# Tuning a minibinder against a DUF1064 protein

The target is a DUF1064 domain-containing protein, or possibly one domain of it.

Target sequence: MARKKYQISIYEDMTQAEIKVAHFLADQGIWWNFEQPIYVRDDKERPRVWTPDFYLPELGVYIEVCGTDKRDYSYRKKIYEKNKIPVVFIHTYKADKWENYLIKEIGKIHGKRWELIRGL

Starting binder, 84 residues: SNDERVLRDLRHFMVFFRSMAENAGDNKRRLEIILEFVRESIGEVEDILEKSRHSPVVREALEEAREFLGRLEGHLERRLRELQ

Predicted complex (target, then binder):
């Protein structure tokens, strides 16, 4: 009972942009967790709990879904980089471009993993 | 350990490529993007195997990844020719 209600209500908690991303990931056969909290240390070394929109456990990658406004995400990007958390920021406003952009950005994250493997 | 991290990263990498290629359908542009990453990754794996030192377990995993990427490259090239 509780698990059935959880599955139904999760889409009701999403914005339209988040729904588009969730459907795309499902169409690609990629399992996603919605709003999985993580711990980060901010720029003053203070512990914080942040909630990226999606976590892809099979890929080890997070996704932040950005709305139609271009907000300055440079601070969040800085903190994610400081904490070594691989995150893709996507804007679904630009329809056909965002899906391929997401794939390209995930590919770049994995490309950086080659550098880590080489450095060993 | 470093080996565990490398094996995990390789597993994530293989899942990514398999999922994207299997579910790209007839999307020529997506198939092209995936193929580009496959080719780049083959180069990376070959360079690592040649120039870097890793445990036998990690080296075996890298060799398996190279074989998989080679098969995937051939598959994607064939799919793209069929969409001409």

The binder lays two helices along the target's C-terminal helix. Helix 1 runs from target L120, past W114 and the E58–L59 loop, to Q28. Helix 2 travels back from target N100 toward R118. Every structure and binding effect here is a model's presumably reasonable guess, not a measurement.

Mutations always refer to the binder, and the residues they contact belong to the target. Each trial builds on the current lead, the best design so far.

## Trial 1: R53K

R53, in a binder loop, has no stable contact with the target. The way I see it, R53K is a predicted non-event for binding. Lysine only grazes L120 and keeps the same charge, so the starting design remains the lead.

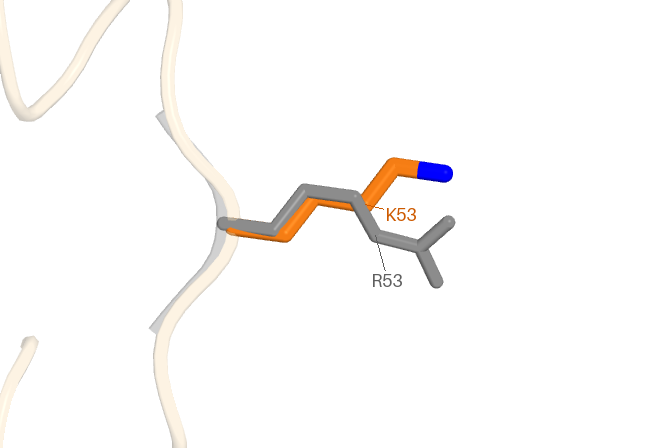
R53K, with no target residue near enough to draw; close-ups show old side chains in gray, new ones in orange and target residues in blue. The close-ups each come from a single predicted structure, whose polar contacts are dashed; a bond that most other predictions lack is treated as absent in the text.

## Trial 2: H12Y

H12, on helix 1, rests against E58 and L59 and hydrogen-bonds to the L59 backbone. The thing to know about H12Y is that it strengthens the predicted interaction. Tyrosine gives up the hydrogen bond but reaches G60 and R113 as well, and that wider coverage probably explains the gain. H12Y joins the lead.

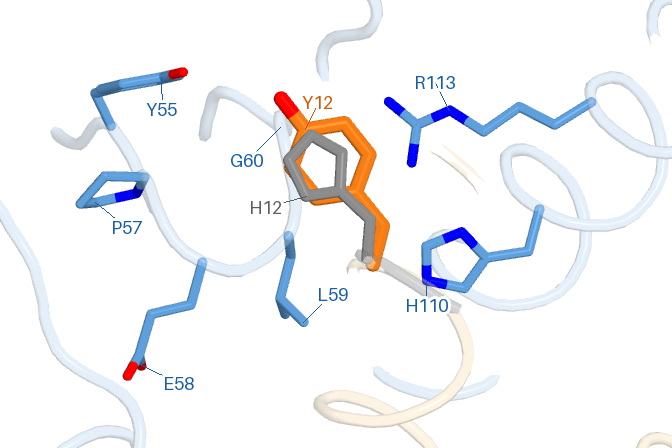
H12Y beside target E58, L59, G60 and R113.

## Trial 3: S41N

S41, on helix 2, touches and hydrogen-bonds to W114 in the current lead. Flagging S41N: probably indistinguishable from the lead in the model. Asparagine makes the same contacts, so either small polar residue seems to serve. S41 stays.

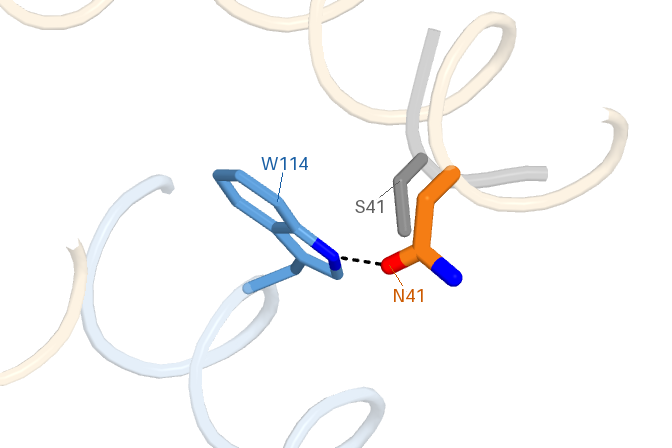
S41N next to target W114.

## Trial 4: I33V and S52Q

I33, on helix 2, sits against N100 and K104, while loop residue S52 just brushes R118. When both mutations enter the lead, predicted binding is greatly weakened. The shorter valine loses N100, and glutamine gains a hydrogen bond to the R118 backbone. Thinner packing at 33 is a plausible cause, but neither mutation is tested alone. Both are dropped.

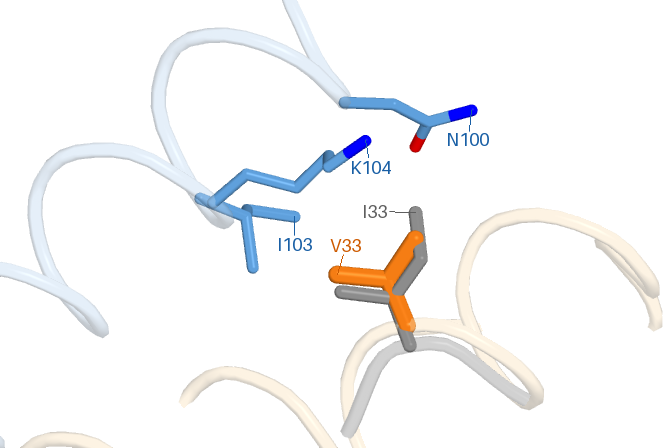
I33V near target N100, I103 and K104.

## Trial 5: D9L

D9, on helix 1, lies against R113. Introduced into this binder, D9L is a predicted improvement. Leucine keeps R113 and adds L116 and I117. This largely greasy patch likely prefers a nonpolar side chain to a carboxylate, which is costly to strip of water. D9L is carried forward.

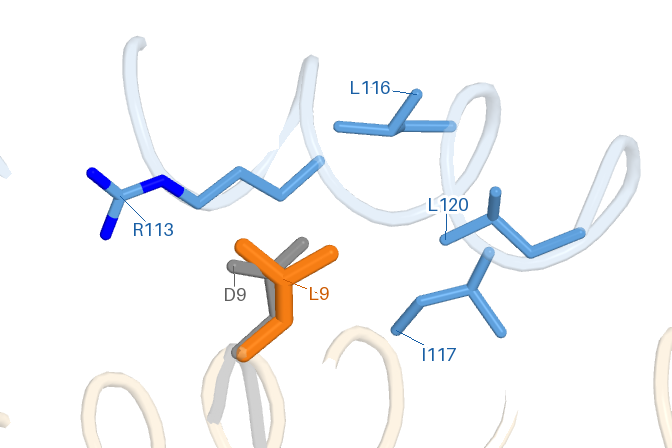
D9L among target R113, L116, I117 and L120.

## Trial 6: F13M and F16W

On helix 1, F13 touches W114, and F16 meets L59, I106, G107 and H110. As I read the prediction, this pair is a gain for binding. Flexible methionine reaches H110 and R113 as well as W114, while the larger tryptophan adds I103. Fuller packing along the target helix is the likely reason, though the credit can't be divided. Both join the lead.

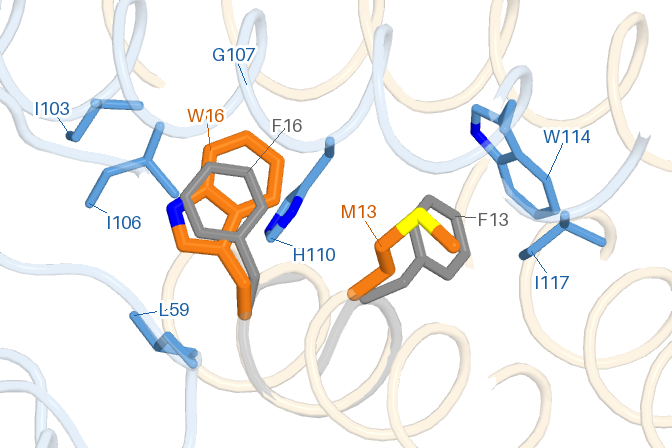
F13M and F16W against target L59, I103, I106, G107, H110 and W114.

## Trial 7: L9A and M14T

L9 contacts R113, L116 and I117, and M14, also on helix 1, leans on W114. The thing to know about this pair is that it leaves the modelled interaction about the same. Alanine loses L116, and threonine has no lasting contact. Perhaps D9L owed more to removing the aspartate than to leucine's bulk. The lead keeps L9 and M14.

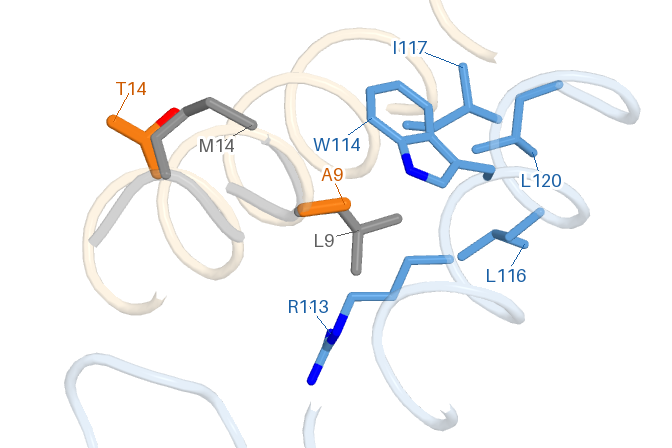
L9A and M14T near target R113, W114, L116 and I117.

## Trial 8: S19L

S19, on helix 1, only skims Q28, G29 and I30. Flagging S19L: predicted to bind much like the current lead. Leucine settles against G29 and I30, but binder M20 loses Q28, which may offset the gain. S19 stays.

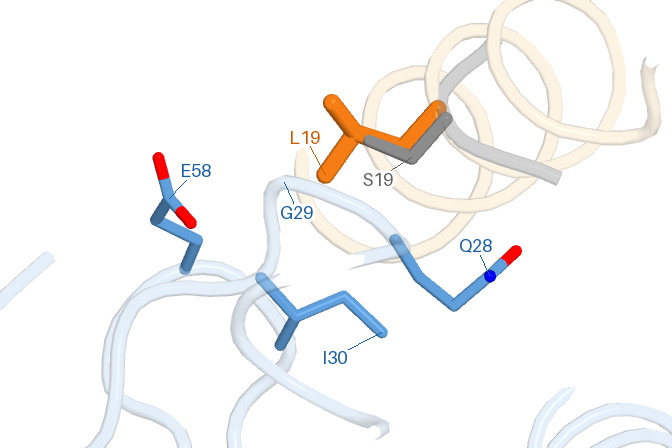
S19L beside target Q28, G29, I30 and E58.

## Trial 9: S19K

The same serine, with its light touch on Q28 to I30, now becomes lysine. With S19K in the lead, computed binding is essentially unchanged. Lysine contacts G29 and I30, hydrogen-bonds to the G29 backbone and forms a salt bridge with E58. Water may compete for these polar partners, leaving little net benefit. The mutation is not kept.

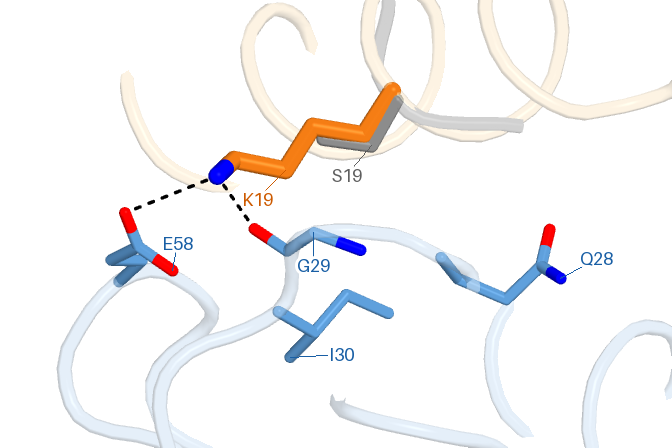
S19K beside target Q28, G29, I30 and E58.

## Trial 10: S52T

Loop residue S52 makes only glancing contact with R118. In this binder, S52T is a neutral change for predicted binding. Threonine sits more fully against R118, but one extra methyl at the rim apparently matters little. The lead stands.

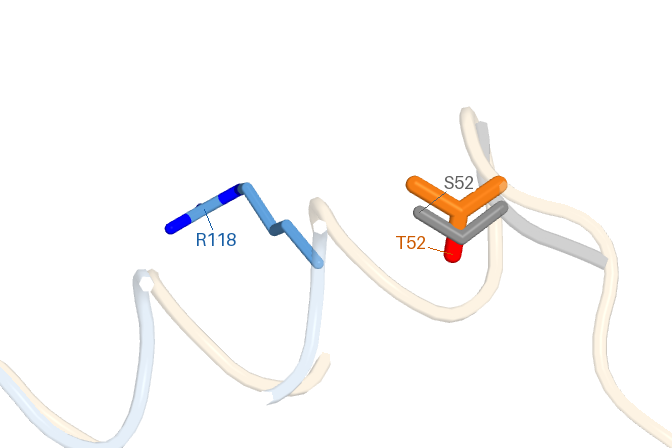
S52T next to target R118.

## Trial 11: F37M

F37, on helix 2, covers K104 and G107. The way I see it, F37M is a non-event for modelled binding. Methionine touches I103 instead, and binder W16 loses G107. Another sizeable hydrophobic residue seems an even trade here, and F37 stays.

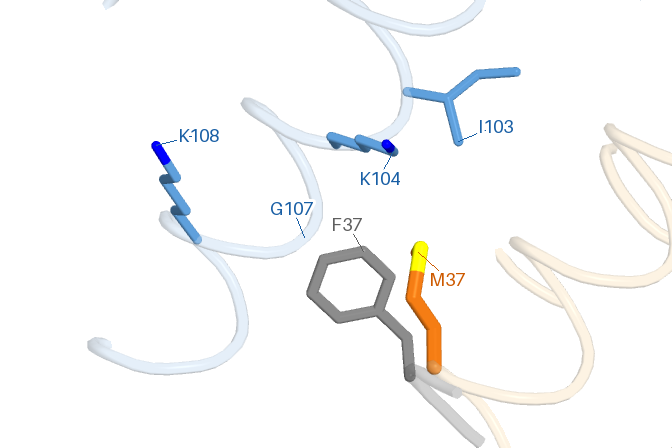
F37M near target I103, K104, G107 and K108.

## Trial 12: Y12F

Y12 spans E58, L59, G60 and R113. The thing to know about Y12F is that it leaves the predicted interaction alone. Phenylalanine keeps all those partners, suggesting that the ring does the work and the hydroxyl is optional. The lead retains tyrosine.

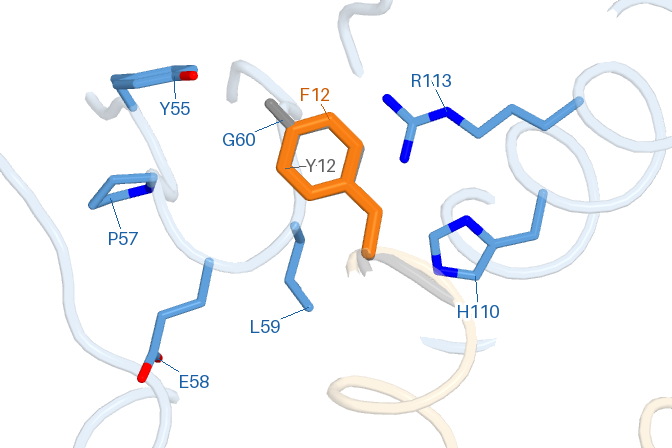
Y12F beside target E58, L59, G60 and R113.

## Trial 13: M20P

M20, on helix 1, nestles among Q28, I30 and I103. Flagging M20P: probably looser than the current lead, according to the model. Proline keeps only I103. It also lacks the backbone NH that a helix uses for hydrogen bonding, so lost packing and helix strain may both contribute. M20 stays.

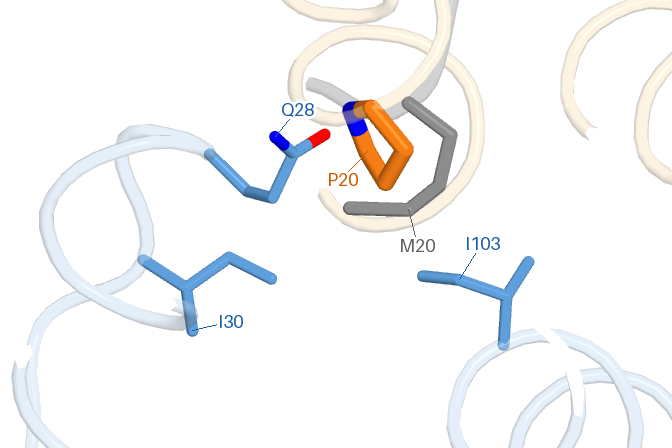
M20P facing target Q28, I30 and I103.

## Trial 14: M13I and N23T

M13 contacts H110, R113 and W114. Farther along helix 1, N23 touches Q28 and hydrogen-bonds to its backbone. When both mutations are introduced, expected binding stays about level. Isoleucine keeps methionine's partners, and threonine still hydrogen-bonds to Q28, so each probably fills the old role. Neither is adopted.

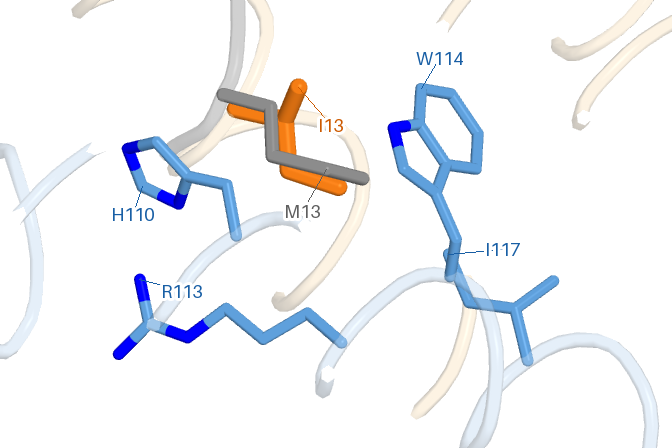
M13I against target H110, R113, W114 and I117.

## Trial 15: R30Y and S52Y

R30, on helix 2, lies against F24 and I103 and hydrogen-bonds to N100, while S52 grazes R118. Introduced together, these mutations are predicted to be neutral. Y30 trades the N100 bond for contact with Q28 and E99, and Y52 hydrogen-bonds to the I117 backbone. Helix 1 sheds some packing, so gains and losses may cancel. The lead is unchanged.

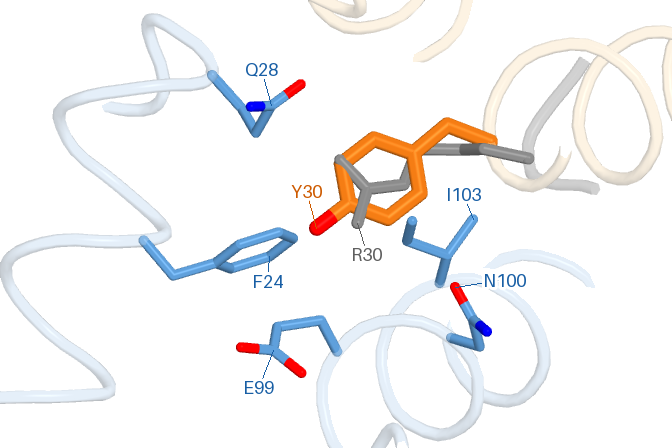
R30Y among target F24, Q28, E99, N100 and I103.

## Trial 16: R29G and D47E

On helix 2, R29 sits near the like-charged K104, and D47 forms a salt bridge with R118. To my eye, the pair is a predicted non-event. Glutamate preserves the bridge, and glycine makes no steady contact. Any relief from repulsion may be small, or offset by glycine's poor fit in helices. Neither is kept.

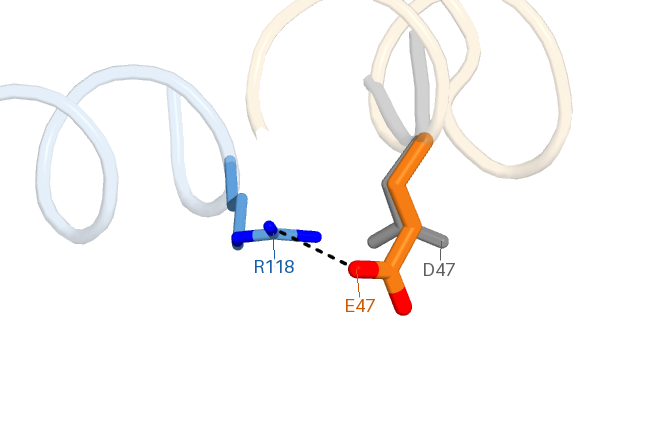
D47E next to target R118.

## Trial 17: Y12I

Y12 lies across E58, L59, G60 and R113. The thing to know about Y12I is that it sharply weakens the predicted interaction. Isoleucine holds only L59, while binder V15 loses L59 and W16 swaps G107 for I30. Since phenylalanine is tolerated, the site seems to need a broad, flat ring rather than just a hydrophobic residue. Y12 stays.

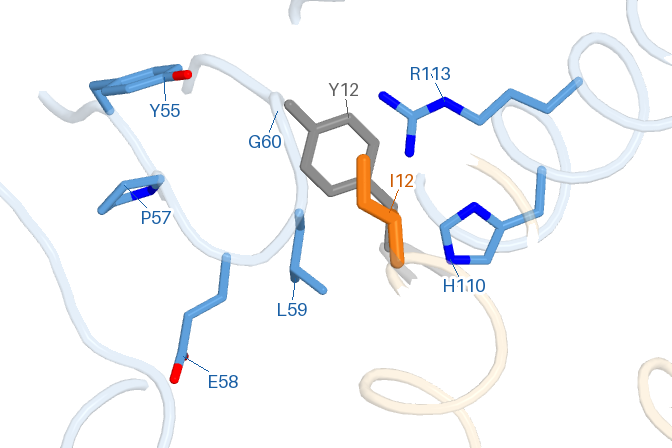
Y12I beside target E58, L59, G60 and R113.

## What this target wants

The best design is the lead from trial 6, carrying D9L, H12Y, F13M and F16W. It is predicted to bind far better than the start, with a confidently modelled interface.

Final sequence: SNDERVLRLLRYMMVWFRSMAENAGDNKRRLEIILEFVRESIGEVEDILEKSRHSPVVREALEEAREFLGRLEGHLERRLRELQ

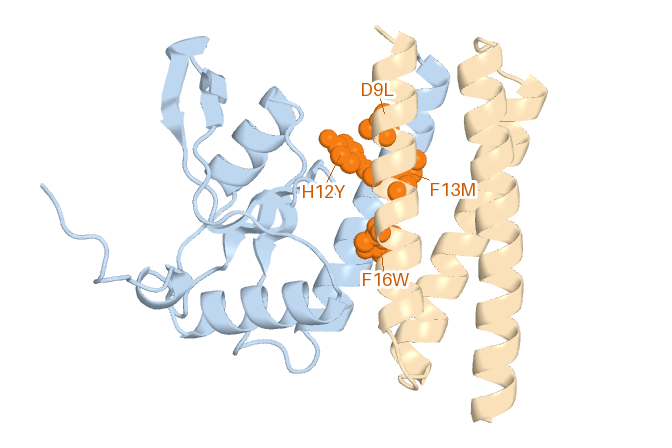
The final complex, with the target in pale blue, the binder in pale orange and side chains that differ from the start as orange spheres.

The predictions favor close, mostly nonpolar packing along binder helix 1. Position 12 does best with tyrosine or phenylalanine between the target's E58–G60 loop and R113. Position 9 favors a nonpolar residue near target I117. Methionine at 13 and tryptophan at 16 work as a pair around target H110, and isoleucine appears acceptable at 13. Methionine at 20 covers target Q28, I30 and I103.

On helix 2, the favored design keeps isoleucine at 33, a sizeable hydrophobic residue at 37, a small polar one at 41, and acids at 44 and 47 facing target R118. Extra contacts from positions 19 and 52 bring no predicted benefit. The predictions argue against aspartate at 9, isoleucine at 12, proline at 20, and I33V combined with S52Q.